# A nanobody against an archaeal DUF3860 domain-containing protein

Our target is a DUF3860 domain-containing protein from Archaea: MRKRWTEERRLQRMHADWIVGYLRTNGPKTTREIIEAMKQNDLPVQAHILSRALRKSPFVTCIDKIIIEGQQQSVWAFDVDDTSENQ

Our starting nanobody, numbered sequentially like the target, is: QVQLQESGGGLEQAGDSLRLSCAASGLTSRTSRMGWFRQAPGKEREFVAYISWGVGNTYYTNSVKGRFTISRDNAKNTVYLQMNSLKPEDTAVYYCARARSRKLPSAREAYDYWGQGTQVTVSS

This is the structural model for those sequences.
């Protein structure tokens, strides 16, 4: 039982690291675009899990919310909080 | 006190180019996140462009992608908006602003300091 949740946590960290690297390299992307990119790289993920990971990451932030085909989409970008006296 | 002053606005013809400047004073950090907004008569102030100070990431509203470029000169503490291929629908008062954080810089509510604005008018 402990082995299973440890593996799940490891996979979640791998996905988080991949997402950060993807956004850093490719610029801002919608949640849907990130899901598709992860699928194409054999890292399938459900949207609600991805959304939670994006909201919790210290390395990405939501920079916009846009309407595509009548549906609101969040746009995510690599950006860190500046802890170095950014007021 | 943080103060932002836009300049470079004017009357242009469609297809022309114009560069706006935003001089900042009173900033105590080189990692400020800056945005440009615009407000046409009778409309709400809308997002145009954003630049992150630290990593320099940029983001644009769809209607200006490929035509407008935001940039900065750290030595002059100045942010620019290069506006190419101007259209009459670009007519507005343009404002620069400083974001308080990295979150949702496309929203007016993310910004705690604003300039006075500079008028850009584009005629057919």
């Amino acid at each position: 039982m402990r082995k299973r949740w440890t593996e799940e946590r490891r996979l979640q960290r791998m996905h988080a690291d991949w997402i950060v690297g993807y956004l850093r390299t490719n610029g801002p992307k919608t949640t849907r675009e990130i899901i598709e990119a992860m699928k194409q790289n054999d890292l399938p993920v459900q949207a609600h899990i991805l959304s939670r990971a994006l909201r919790k990451s210290p390395f990405v932030t939501c920079i916009d919310k846009i309407i595509i085909e009548g549906q609101q989409q969040s746009v995510w970008a690599f950006d860190v909080d500046d802890t170095s006296e950014n007021q | 006190q943080v103060q932002l002053q836009e300049s470079g606005g004017g009357l242009e013809q469609a297809g022309d180019s114009l560069r706006l400047s935003c001089a900042a004073s009173g900033l105590t950090s080189r990692t400020s996140r800056m945005g440009w907004f615009r407000q046409a008569p009778g409309k709400e102030r809308e997002f145009v462009a954003y630049i992150s100070w630290g990593v320099g990431n940029t983001y644009y509203t769809n209607s200006v992608k490929g035509r407008f470029t935001i940039s900065r000169d750290n030595a002059k503490n100045t942010v620019y908006l290069q506006m190419n291929s101007l259209k009459p629908e670009d007519t507005a008062v343009y404002y620069c602003a400083r974001a308080r954080s990295r979150k949702l810089p496309s929203a007016r509510e993310a910004y705690d300091y604003w300039g006075q604005g500079t008028q850009v008018t584009v005629s057919s």

The structures and binding effects we discuss may be plausible, but all are computed and none is measured.

## The target's strands and the binder's CDR2 and CDR3

We begin with L104R in the binder's CDR3, which is expected to reduce affinity sharply. L104 forms a backbone hydrogen bond with target C62 and rests against D64. Arginine might seem a natural partner for that aspartate, yet the mutant has no reliably modelled complex. The site may prefer a compact hydrophobic group.

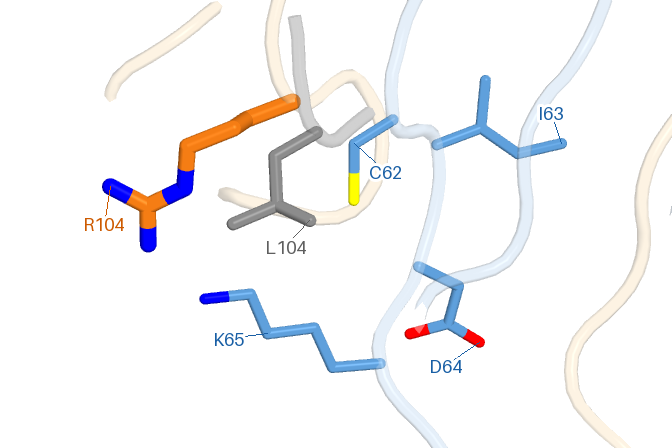
L104R near target C62 through K65, with the old side chain in gray, the new one in orange and target residues in blue. In every panel, a dashed line is a polar contact in that particular model; the description keeps to bonds found in a majority of the models.

Next comes N57V in CDR2, and here we expect greatly enhanced affinity. The asparagine hydrogen-bonds to the backbone of target F78, whereas valine leans on the target's P28 ring. Elsewhere, binder W53 gains contact with target D82, and binder R102 loses its packing on V80. A small nonpolar contact seems worth more here than the hydrogen bond. This mutant becomes our baseline, the best design so far.

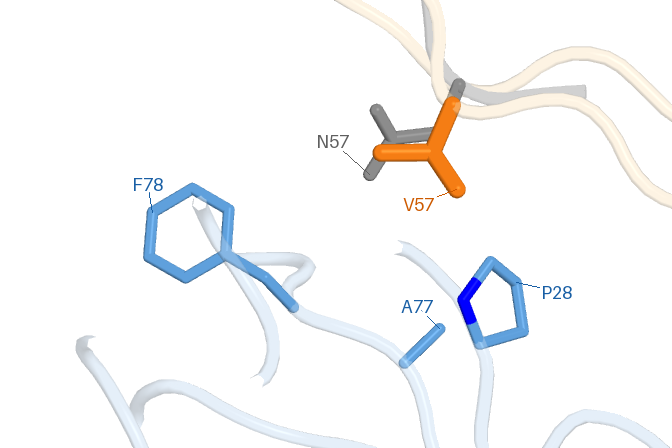
N57V with target P28, A77 and F78.

S106A, in CDR3, is expected to enhance affinity further. Serine's hydroxyl bonds to target D64 and the I63 backbone. Alanine gives that up but keeps the main-chain bond to I63 and the packing on D64. Binder L104 now also presses on target C62, although binder R102 loses its salt bridge to D81. Perhaps the smaller residue lets the backbones sit together more comfortably. We carry S106A forward.

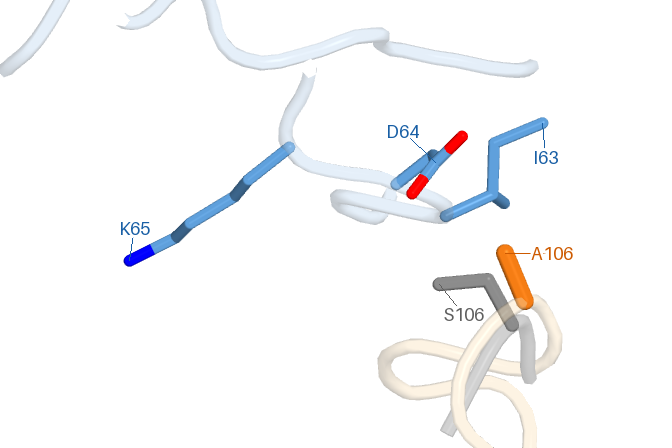
S106A beside target I63, D64 and K65.

## The acidic loop and the neighboring strands

Now take S32R and R33Y in CDR1, together with Y59K in CDR2. Affinity is expected to fall steeply. Binder S32 has no lasting contact, but R33 forms salt bridges with target D79 and D82 and a hydrogen bond to the V80 backbone. Binder Y59 lies across target P28, I63, D64 and V75 and hydrogen-bonds to D64. The mutant cannot be placed with confidence, and we cannot divide the blame among its mutations.

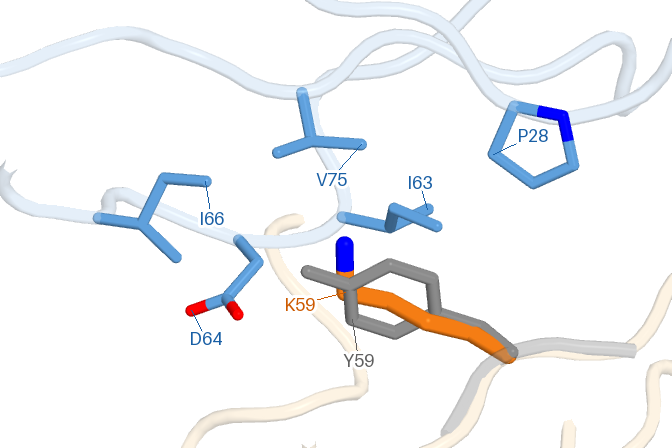
Y59K, overlaid on the baseline's pose, with target P28, I63, D64, I66 and V75.

What about G54R in CDR2? It is expected to reduce affinity. The glycine makes no persistent contact, while arginine reaches target S84 with a hydrogen bond. That added bond does not explain the setback, and we keep the baseline.

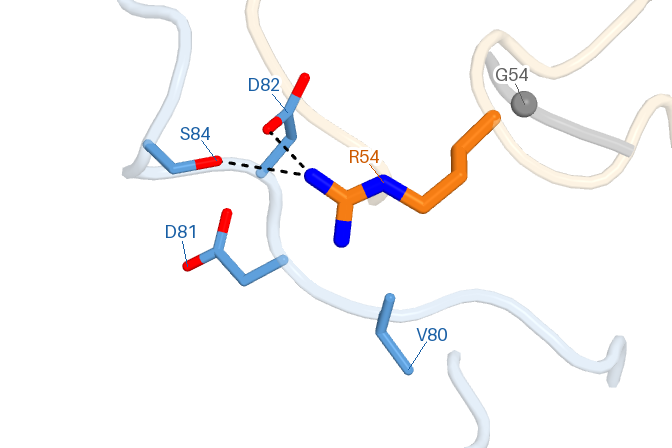
G54R near target V80, D81, D82 and S84.

With R102D in CDR3, we expect a major reduction in affinity. R102 hydrogen-bonds to the backbones of target P58, V60 and D79, bonds to T61 through its own main chain, and lies against T61, D79 and D81. No dependable binding mode emerges for the mutant. Aspartate is short, cannot donate side-chain hydrogen bonds, and is probably repelled by the acidic loop.

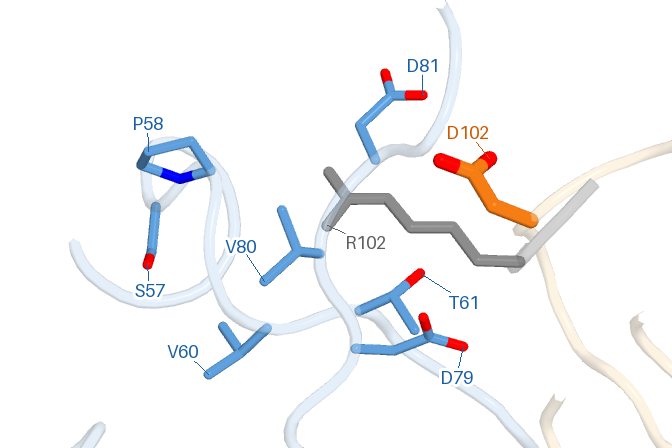
R102D, superimposed on the baseline's pose, among target residues including P58, V60, D79 and D81.

The combination of S52A in CDR2, Y59Q and R102K is likewise expected to reduce affinity severely. Binder S52 only grazes target D79, but Y59 and R102 are deeply engaged, and the mutant's position on the target is uncertain. Lysine keeps the charge without arginine's broad hydrogen-bonding group, and glutamine lacks tyrosine's ring. Either could matter.

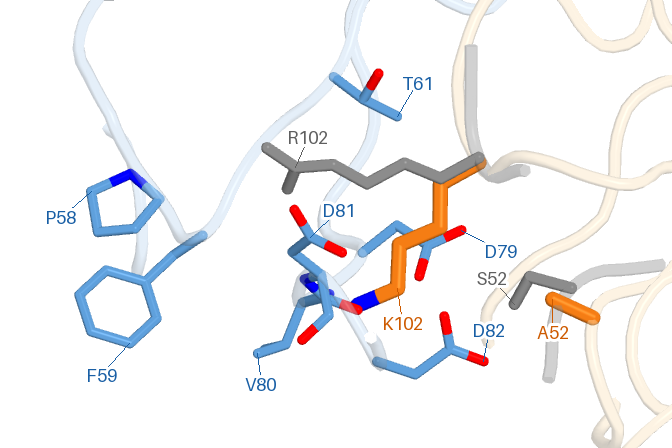
R102K and S52A, placed on the baseline's pose, with target residues including P58, T61, D79 and D81.

For Y50H in CDR2 with L104M and P105S in CDR3, the expectation is much lower affinity. The binder's slight contact at position 50 moves from target D79 to I63. Methionine keeps the backbone bond to C62 and the packing on D64 and K65, but stops packing on C62. Serine trades proline's packing on I63 for a backbone bond.

Farther off, binder R33 lets go of target V80 and D82, and binder R102 loses its bond to P58 while gaining interactions with T61 and D81. The disturbance is widespread, and we cannot pin it on one mutation.

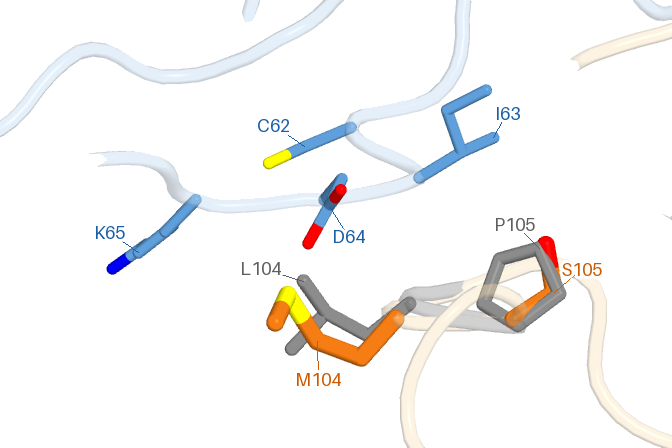
L104M and P105S alongside target C62 through K65.

Put R33H, Y59N and R102L together, and affinity is again expected to drop heavily. These mutations replace both arginines that engage target D79, along with the tyrosine covering P28 and I63. The model finds no convincing arrangement, plausibly because so much charge and contact surface disappear at once.

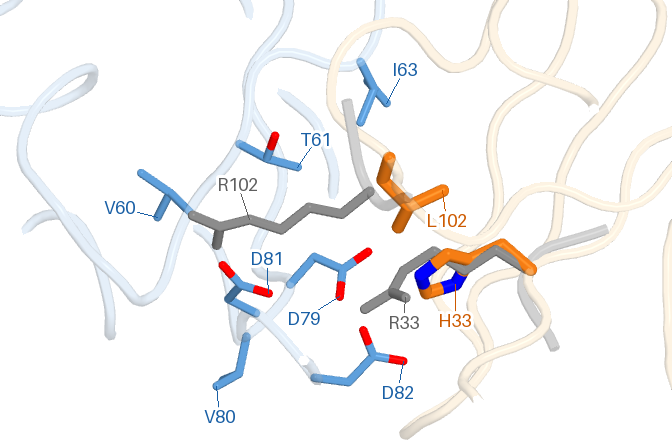
R102L and R33H, mapped onto the baseline's pose, with target residues including T61 and D79 through D82.

P105T is expected to leave affinity essentially unchanged. Proline packs against target I63, while threonine, which has the backbone NH that proline lacks, makes a main-chain bond to it. Binder R102 regains its salt bridge with target D81, but binder L104 stops packing on C62 and D64. The gains and losses appear to cancel, so P105 stays.

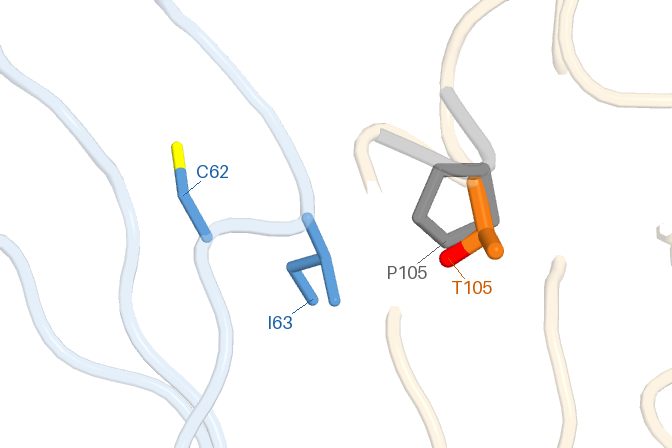
P105T next to target C62 and I63.

## The rim of the interface

Now consider T31N in CDR1, G54R in CDR2 and A107L in CDR3, which together are expected to enhance affinity. None of the old residues has a lasting contact with the target. Among the new ones, N31 merely brushes target D82, and R54 and L107 make no stable contact.

The new contacts appear elsewhere: binder S52 hydrogen-bonds to target D79, binder V55 packs on D79, and binder R102 packs on V80 again. The loops may be settling differently. Remember that G54R alone was unfavorable, so its effect may depend on context, or the others may outweigh it. All three enter the baseline.

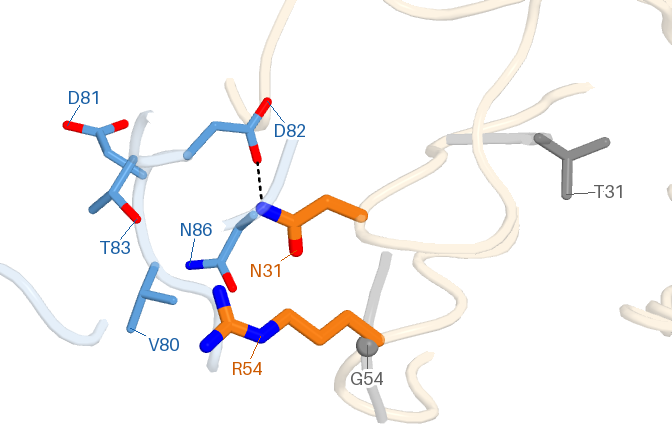
G54R and T31N near target V80 through T83 and N86.

R54L, with K103T and A106E in CDR3, is expected to reduce affinity drastically. Binder R54 has no regular partner, K103 skims target T61 and C62, and A106 pairs with the I63 backbone while touching D64. We get no trustworthy complex. A glutamate beside the target's D64 is a reasonable suspect, though it is not tested alone.

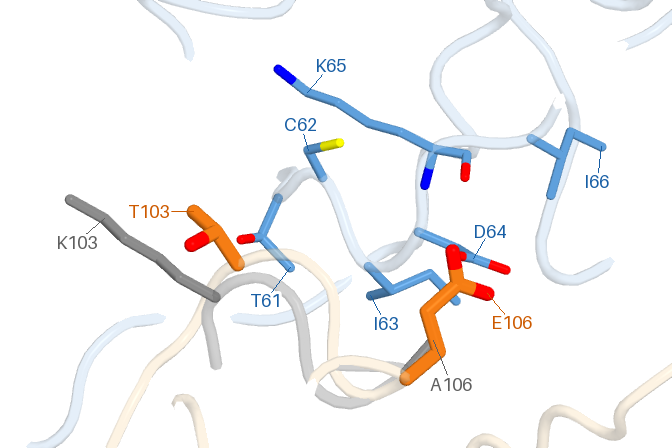
A106E and K103T, laid over the baseline's pose, along target T61 through I66.

## Around target D79, P28 and I63

On its own, R33Y is expected to cause a large loss of affinity. Arginine's salt bridges to target D79 and D82 and its bond to the V80 backbone give way to glancing contacts. Binder S52 also loses its bond to D79, and new packing of binder R54 on V80 does not compensate. This isolates a mutation we saw earlier in a group, and suggests that the acidic loop needs a positive partner here.

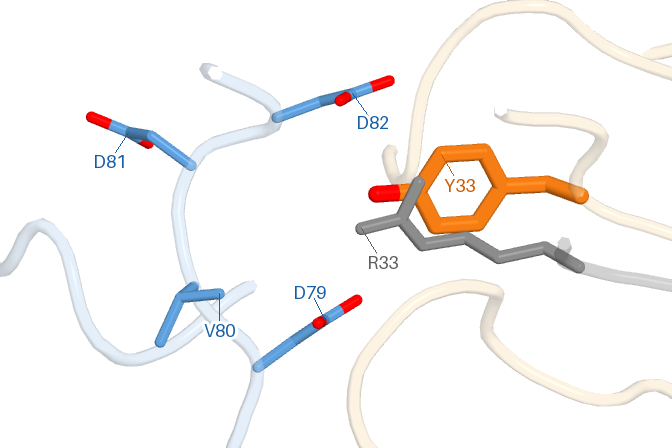
R33Y facing target D79 through D82.

We expect V57W to reduce affinity. Valine touches only target P28, while tryptophan also reaches I63 and A77 and hydrogen-bonds to the F78 backbone. But binder S52 and V55 both lose their hold on target D79. The larger ring may displace CDR2, so more contact at one position need not make a better interface.

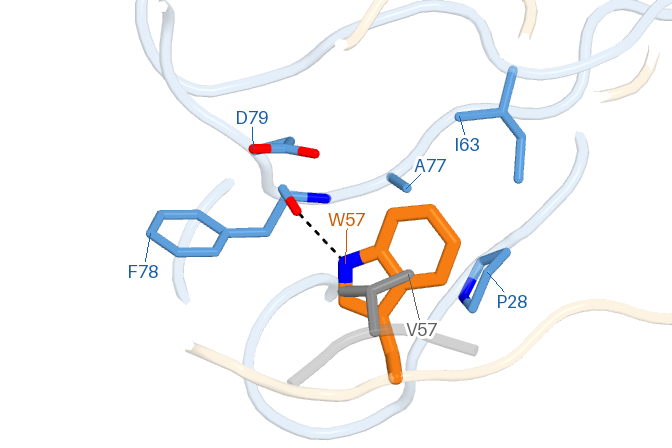
V57W with target P28, I63, A77, F78 and D79.

L104W is expected to lower affinity dramatically. Leucine fits against target C62, D64 and K65 while its backbone bonds to C62, but with tryptophan the binding mode is unresolved. Recall that arginine gave the same result. Both may be too large for this spot beside the strand.

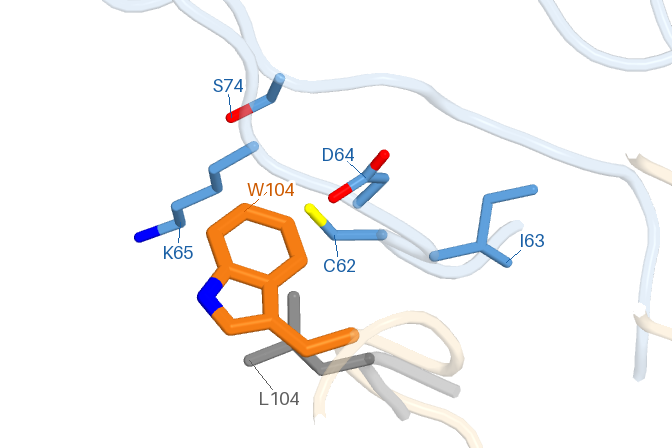
L104W, set on the baseline's pose, near target C62 through K65 and S74.

A steep reduction in affinity is also expected from Y59S. Tyrosine spans target P28, I63, D64 and V75 and hydrogen-bonds to D64, and the serine mutant yields no credible complex. Serine has a hydroxyl too, but neither the reach nor the aromatic surface. Losing that ring could also account for the earlier mutants carrying lysine, glutamine or asparagine here.

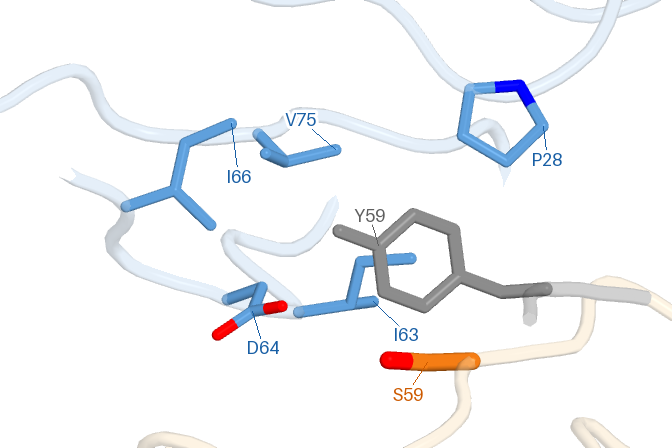
Y59S with target P28, I63, D64, I66 and V75.

Combining R30H in CDR1 with R33H and P105Y is expected to reduce affinity substantially. Binder position 30 loses its faint contact with target E85 and N86. H33 keeps only a hydrogen bond to target D79, while Y105 both packs on I63 and bonds to its backbone.

The nanobody shifts: its Y50 now packs on target I63, its S52 and V55 release D79, and its R102 loses the bond to P58. Losing R33 is a likely contributor, given R33Y, but the other mutations may share the responsibility.

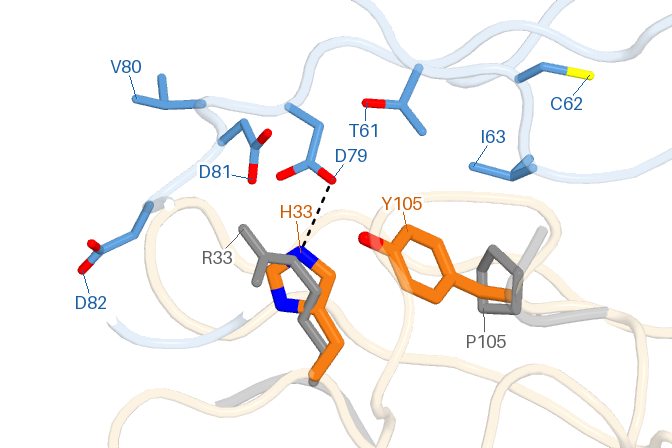
R33H and P105Y with target T61 through I63 and D79 through D82.

## What the target wants

Our best design carries T31N, G54R, N57V, S106A and A107L, and is expected to have much higher affinity than the starting nanobody.

Its sequence is: QVQLQESGGGLEQAGDSLRLSCAASGLTSRNSRMGWFRQAPGKEREFVAYISWRVGVTYYTNSVKGRFTISRDNAKNTVYLQMNSLKPEDTAVYYCARARSRKLPALREAYDYWGQGTQVTVSS

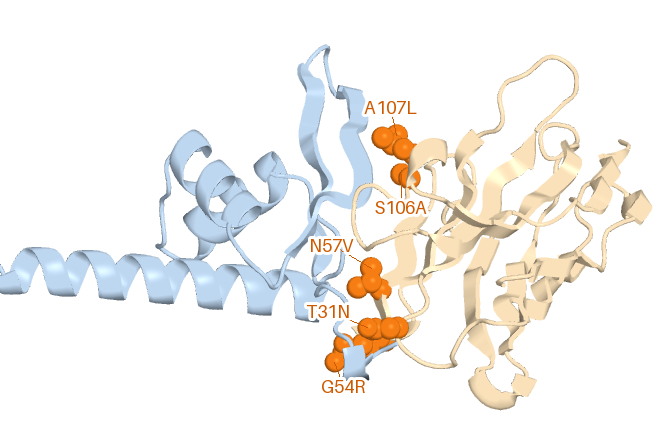
The whole final complex, with the target in pale blue, the binder in pale orange and side chains that differ from the start as orange spheres.

The predictions favor arginines at binder positions 33 and 102, facing the target's acidic loop from D79 to D82. They supply both positive charge and hydrogen bonds to the target backbone, while binder S52 and V55 add to the hold on D79.

Over target P28 and the neighboring strands, the predictions favor tyrosine at binder position 59 and a small hydrophobic valine at 57. Along target C62 to K65, they favor CDR3 backbone pairing, with leucine at 104 and alanine at 106. Position 105 accepts proline or threonine.

What they disfavor is removing either key arginine, replacing the Y59 ring with a smaller polar group, or adding bulk at 57 or 104. An acid at 106 is suspect as well. Throughout, an extra hydrogen bond or contact is a poor guide to predicted affinity unless the rest of the interface stays in place.